The target was a DUF1273 domain-containing protein from Eubacteriales, possibly a single domain of it, with the sequence: MGDKICCFAGHRTLPADKISHILKRLHEEIEKQIQSGITTFISGGALGFDQMAAAFIAAKKETGYAIDLILALPCRDQDARWDSKARNLYRYLLKSADEVVYVSDAYTVDCMKKRNRYMVDHSTHCICALLRN

Its binding site comprised a strand and the following loop, an adjacent acidic patch, and a helix face presenting tyrosine and histidine. The binder was a 116-residue nanobody that began as: EVKLVESGGGLVQPGGSLRLSCAASGSTSSIRIMGWYRQTPGKQRDLVADILRGGSTAYGDSVKGRFTISRDNTKNTVYLQMNSLKPEDTAVYYCYGYTKGYGEYWGQGTQVTVSS

A model of the two together, with the target as the first chain:
Amino acid sequence: MGDKICCFAGHRTLPADKISHILKRLHEEIEKQIQSGITTFISGGALGFDQMAAAFIAAKKETGYAIDLILALPCRDQDARWDSKARNLYRYLLKSADEVVYVSDAYTVDCMKKRNRYMVDHSTHCICALLRN
Amino acid sequence: EVKLVESGGGLVQPGGSLRLSCAASGSTSSIRIMGWYRQTPGKQRDLVADILRGGSTAYGDSVKGRFTISRDNTKNTVYLQMNSLKPEDTAVYYCYGYTKGYGEYWGQGTQVTVSS
């Protein structure tokens, strides 16, 4: 019997006019997975959906949910070209996470693919934000 | 604080096997991930394999099917069984552990050399 682990998959750019809907659906799906017995969530830490999802998990942990956040990151300098708001959220998530894994120390052409494979290899469930129109 | 000590490295011919061990000591109850990274000179460390406290494992593509990670929680020890070794597996292998609060812990590294 292994851990029940849920990963997230979604776009790096979220349509501004859909943000509220995505947030509502994400909240509902996270609650559904917690009710089904998921105790661990893995986020890739990328801009967009990954960070939004990780932030929800971090907030639920702060309110007392007995759940863990793993950040599975492609490289240590993923945020090197991000603006300050995105980097601040990223630093908060790094501090909040129960576990952080870097599949590579620095960027390589395949580090994102390796990170995604890592998440899939550990996960039993996935919340995917294919844009619902 | 956690201390990680590797053993089992060495020189082996292509097609051979080695078993790496990494014993953790100190405040080991807080270790959540244990695993192995490797590094060749002039290159970055890459994840070889890790194992979560619940037994879930992940492997790098180049070692999948040839390497097996396992964990003995009573000895706070992680093992890497390396079979069908190739010259490209030559690297320094680092034991890795993660704890919330203190972050990453690294062993000193053990050299693995695969050479005919």

All structures and outcomes described here were predicted, with no measurement of affinity behind them. Residues are numbered sequentially along each chain, not by an antibody scheme. Each candidate was made from, and compared with, the best design so far, termed the reference.

The computed ranking placed Leu52→Val, in CDR2, below the reference. Both side chains rested against target His122, and binder Arg32 gained a hydrogen bond to target Thr40, so the contacts did not explain the decline.

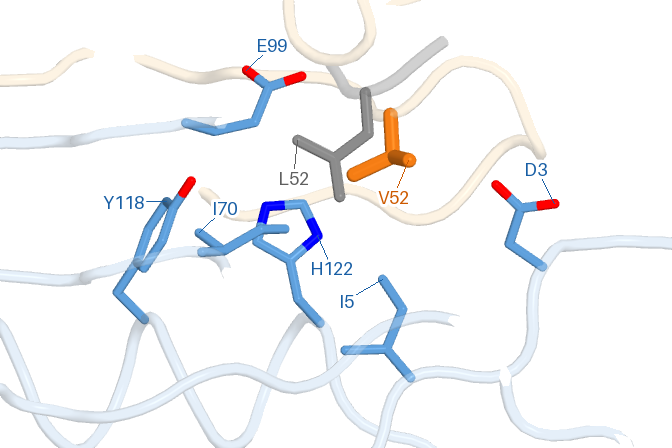
Leu52→Val near target Tyr118 and His122, with the old side chain gray, the new one orange and target residues blue. Dashes in these pictures mark polar contacts in a single prediction; the description keeps to bonds found in a majority of the models.

Asp50→Glu, also in CDR2, was predicted to be highly detrimental to binding. The aspartate had hydrogen-bonded to Tyr118 and His122 on the target helix while lying against the tyrosine, whereas the variant could not be placed reliably. Since the charge was unchanged, the extra methylene probably pushed the carboxylate out of a closely fitted position.

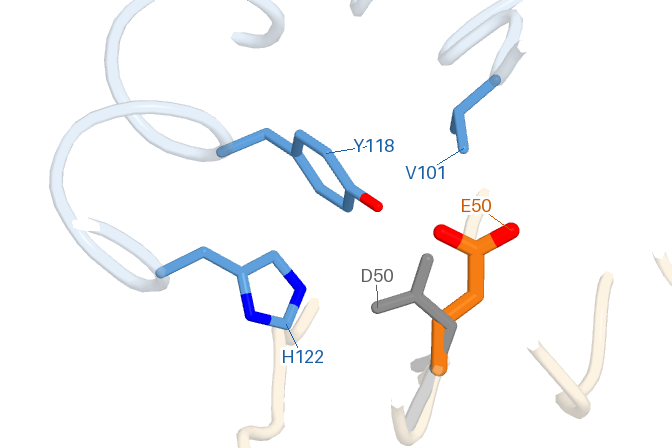
Asp50→Glu, laid onto the earlier pose, with target Val101, Tyr118 and His122.

Gly54→Ser made the nanobody bind better in the prediction, and this candidate became the reference. The CDR2 glycine had only grazed the target's first three residues, while serine settled against target Asp3. A small side chain may have supplied contact that glycine could not, or steadied the loop.

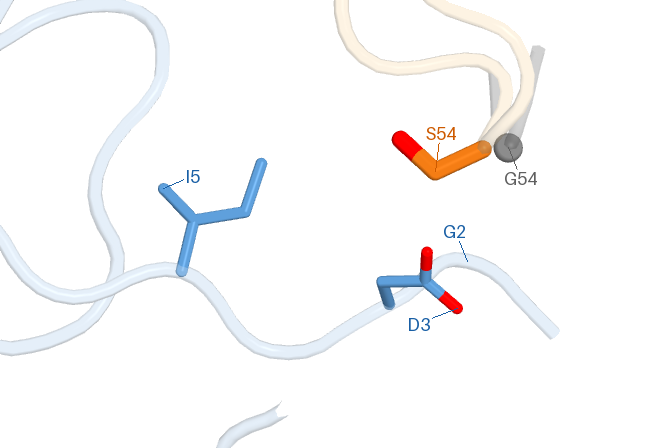
Gly54→Ser beside target Gly2, Asp3 and Ile5.

The modelled outcome of Tyr98→Leu/Gly101→Lys, both in CDR3, was an improvement, and the pair was carried forward. Tyrosine had covered target Asp98, Glu99 and Val100; leucine kept only Glu99, and the lysine scarcely reached target Asp98. Binder Tyr96 lost its hydrogen bond to the target backbone, but binder Arg32 and Ser54 gained bonds to target Thr40 and Asp3, respectively. Removing the ring may have let the interface resettle, although neither change was tested alone.

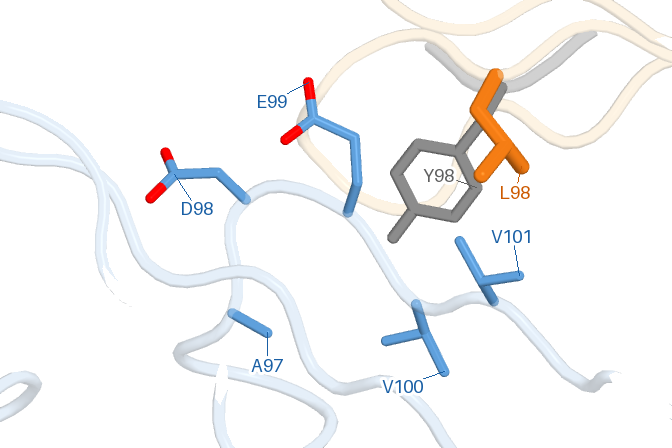
Tyr98→Leu with target Asp98, Glu99 and Val100.

Ile33→Asn/Lys100→Arg was predicted to underperform the reference by a wide margin. In CDR1, position 33 exchanged packing against target Glu99 for a hydrogen bond to target Tyr118. In CDR3, arginine kept the lysine's salt bridge to target Asp68 and added one to target Asp98, while binder Ser54 lost its hydrogen bond. New polar contacts need not repay the cost of shedding water, which may have mattered here.

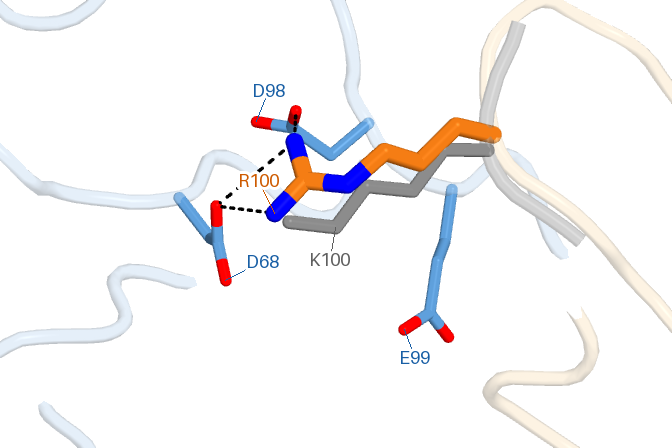
Lys100→Arg with target Asp68, Asp98 and Glu99.

Computation placed Arg32→Glu/Leu98→His far below the reference, with no dependable binding geometry. Arg32, in CDR1, had formed salt bridges to target Asp68 and Glu99, hydrogen-bonded to Thr40 and leaned on Ile70. A glutamate would be expected to repel this acidic patch, though replacing the leucine that met target Glu99 could also have contributed.

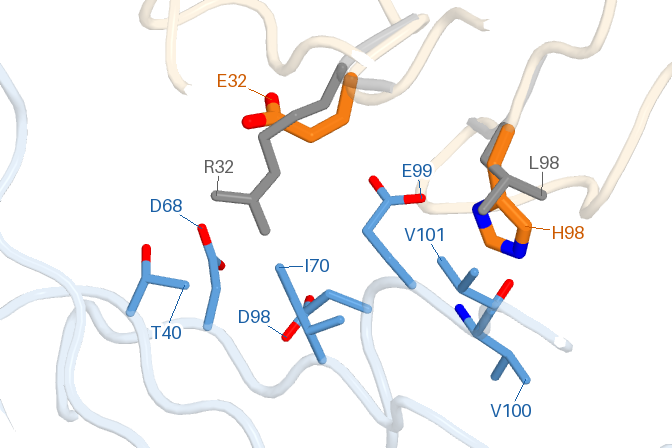
Arg32→Glu/Leu98→His among target Thr40, Asp68, Ile70 and Glu99.

Applied to the same reference, Arg32→Ser/Leu52→Gln was predicted to harm binding severely. No convincing complex emerged. Serine lacked the reach and charge with which arginine had bridged two target carboxylates, and glutamine put a polar amide where leucine had met target His122. Either could have undermined the interface.

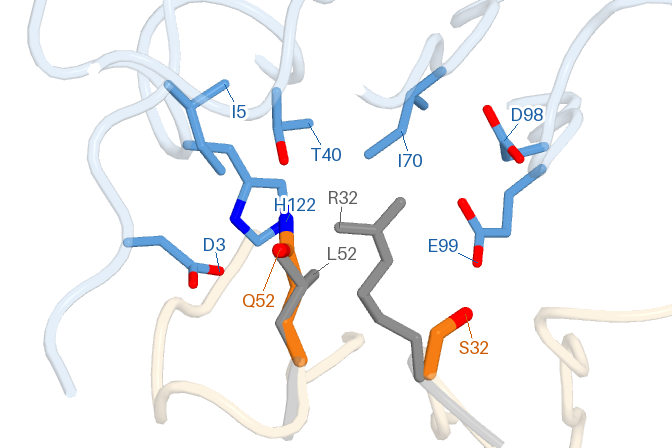
Arg32→Ser/Leu52→Gln, superimposed on the earlier pose, with target Thr40, Glu99 and His122.

Asp50→Leu/Tyr96→Phe made predicted binding much worse and left the nanobody's placement uncertain. Leucine could not reproduce the aspartate's hydrogen bonds to target Tyr118 and His122. Because Tyr96, in CDR3, had only brushed target Val101, position 50 seemed the likelier cause, although the pair did not isolate it.

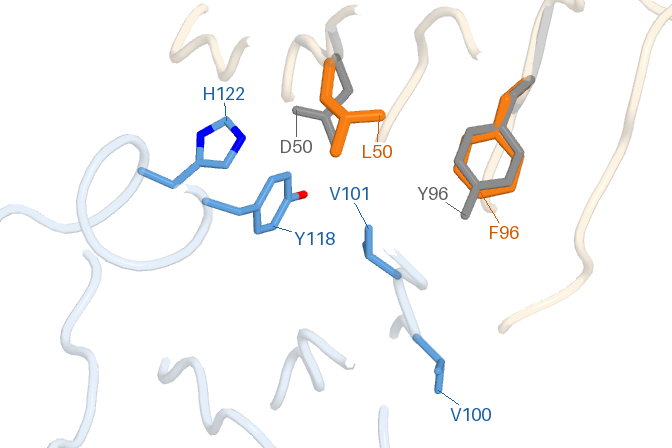
Asp50→Leu/Tyr96→Phe, laid onto the earlier pose, with target Val101, Tyr118 and His122.

The computed result of Asp50→Leu/Tyr96→Glu was likewise a large loss, again without a settled orientation. Position 96 now offered a charge, in place of a ring, near target Val101. The similar result with such different residues suggested that the shared leucine, unable to hydrogen-bond to the target helix, was the main liability.

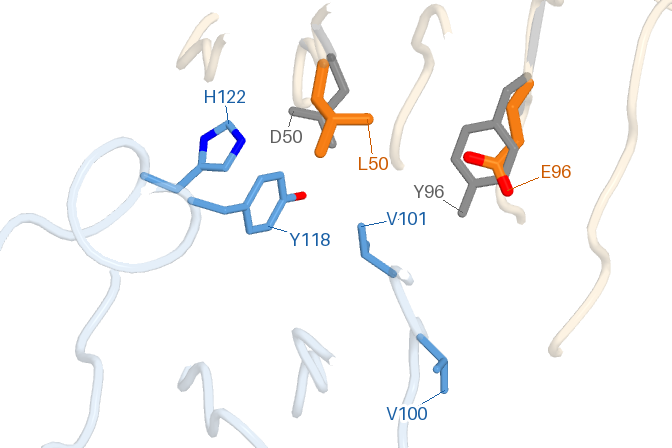
Asp50→Leu/Tyr96→Glu, superimposed on the earlier pose, with target Val100, Val101, Tyr118 and His122.

The CDR2 pair Asp50→Ser/Tyr59→Asn fell far short of the reference in the prediction. Serine preserved both hydrogen bonds to the target helix, and position 59, previously marginal, bonded through its backbone to target Asp121. Despite other gains, binder Ser54 lost its hydrogen bond to target Asp3, and binder Leu98 left target Glu99. Those losses or the missing negative charge may have mattered, but the contacts gave no clear answer.

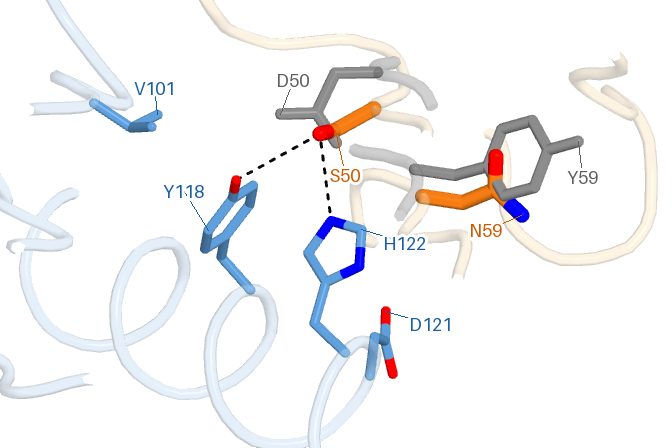
Asp50→Ser/Tyr59→Asn with target Tyr118, Asp121 and His122.

Modelling ranked Ile31→Leu/Leu98→Asn above the reference, and both changes were retained. Position 31, in CDR1, made no lasting target contact before or after. Asparagine kept the packing against target Glu99 and added a hydrogen bond to the backbone of target Val100, although binder Ser54 lost its bond to target Asp3. A short amide plausibly suited the exposed strand backbone, but an indirect contribution from binder Leu31 could not be excluded.

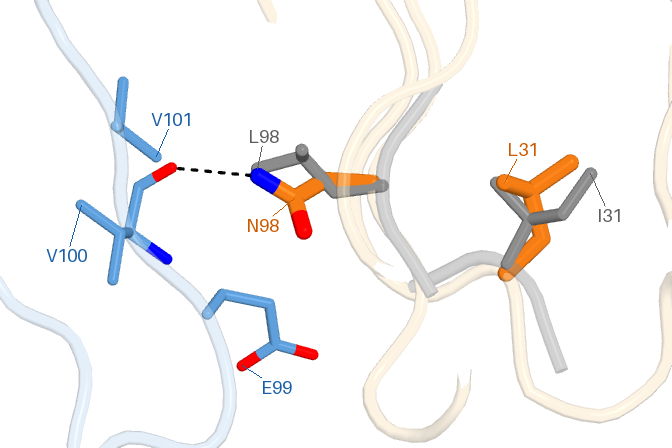
Ile31→Leu/Leu98→Asn with target Glu99, Val100 and Val101.

On its own, Asn98→Phe was predicted to be strongly unfavorable for binding. The ring lay against target Glu99 and Val100 but could not make the amide's hydrogen bond. Binder Tyr96 regained a bond to that backbone, yet binder Arg32 lost its bond to target Thr40 and its packing against Asp68 and Ile70. Bulk at this position thus appeared to disturb the arginine as well.

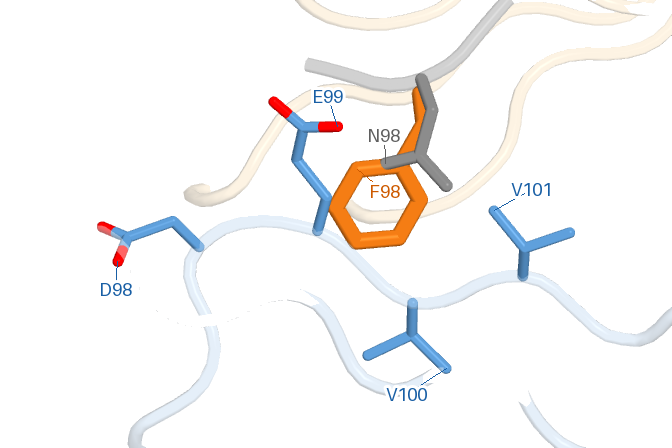
Asn98→Phe beside target Asp98, Glu99 and Val100.

Ser54→Thr/Tyr96→Asp weakened the modelled binding. Threonine hardly met target Asp3, against which serine had rested, and aspartate gave up the tyrosine's faint contact with target Val100 and Val101. The packing of binder Arg32 also shifted from target Asp68 and Ile70 to Thr40. Either the branched side chain or the lost ring may have loosened the fit.

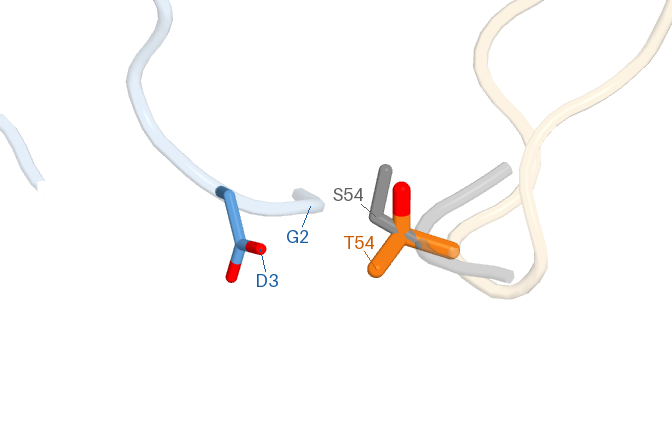
Ser54→Thr near target Gly2 and Asp3.

The predicted effect of Arg32→Phe/Asp50→Asn on target engagement was a large loss. Asparagine maintained the aspartate's contacts with target Tyr118 and His122, whereas phenylalanine merely touched target Glu99, forfeiting both salt bridges and the hydrogen bond. The missing arginine was the more visible explanation, though neutralizing position 50 may have added to the cost.

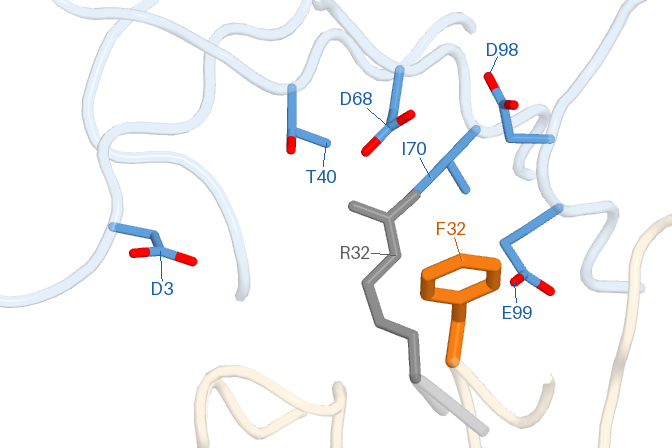
Arg32→Phe among target Thr40, Asp68, Ile70 and Glu99.

Ser54→Gly/Asn98→Tyr, which restored two starting residues, was computed to underperform the reference. Glycine only skimmed the target's N-terminus, although binder Leu52 and Ser56 picked up contacts with target Asp3. Tyrosine lay against target Glu99 and Val100 without the backbone hydrogen bond, and binder Arg32 lost contact with target Ile70. The decline agreed with the earlier results at both positions.

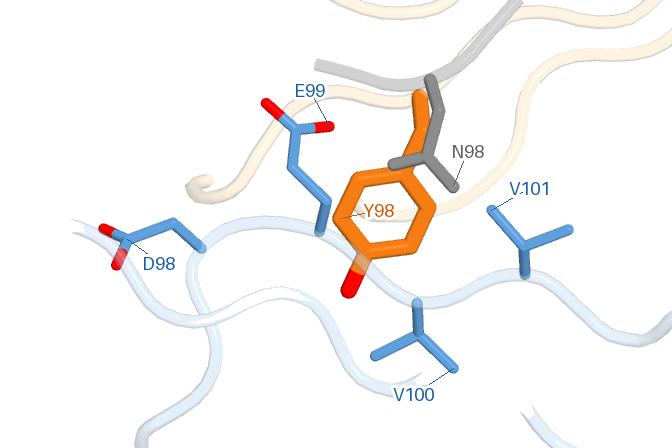
Asn98→Tyr with target Asp98, Glu99 and Val100.

The best design overall therefore carried Ile31→Leu/Gly54→Ser/Tyr98→Asn/Gly101→Lys. It was predicted to bind far better than the starting nanobody, with a confidently modelled interface, and its sequence was: EVKLVESGGGLVQPGGSLRLSCAASGSTSSLRIMGWYRQTPGKQRDLVADILRSGSTAYGDSVKGRFTISRDNTKNTVYLQMNSLKPEDTAVYYCYGNTKKYGEYWGQGTQVTVSS

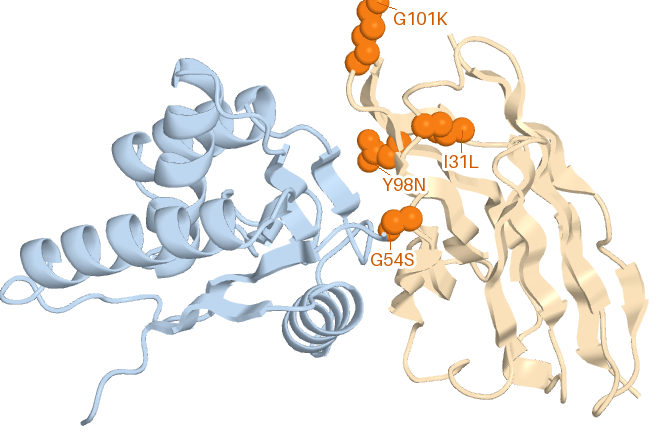
The whole final complex, with the target pale blue, the binder pale orange and side chains that differ from the start as orange spheres.

Taken together, the predictions favored a long, positively charged side chain at binder position 32, where arginine spanned target Asp68 and Glu99, and a short carboxylate at position 50, facing target Tyr118 and His122. They also preferred serine at binder position 54 beside target Asp3, leucine over valine at 52, and a compact amide at 98 able to reach the backbone of target Val100. The framework supplied further contacts that were never varied: binder Tyr37, Arg45 and Leu47 hydrogen-bonded to the target backbone, while binder Asp61 and Lys64 paired with target Arg117 and Asp121. The predictions disfavored lengthening binder Asp50, placing an aromatic ring at binder position 98, and every combination that removed Arg32 or Asp50. They also favored keeping the binder's Ile33 and Lys100 over a replacement pair that made more polar contacts.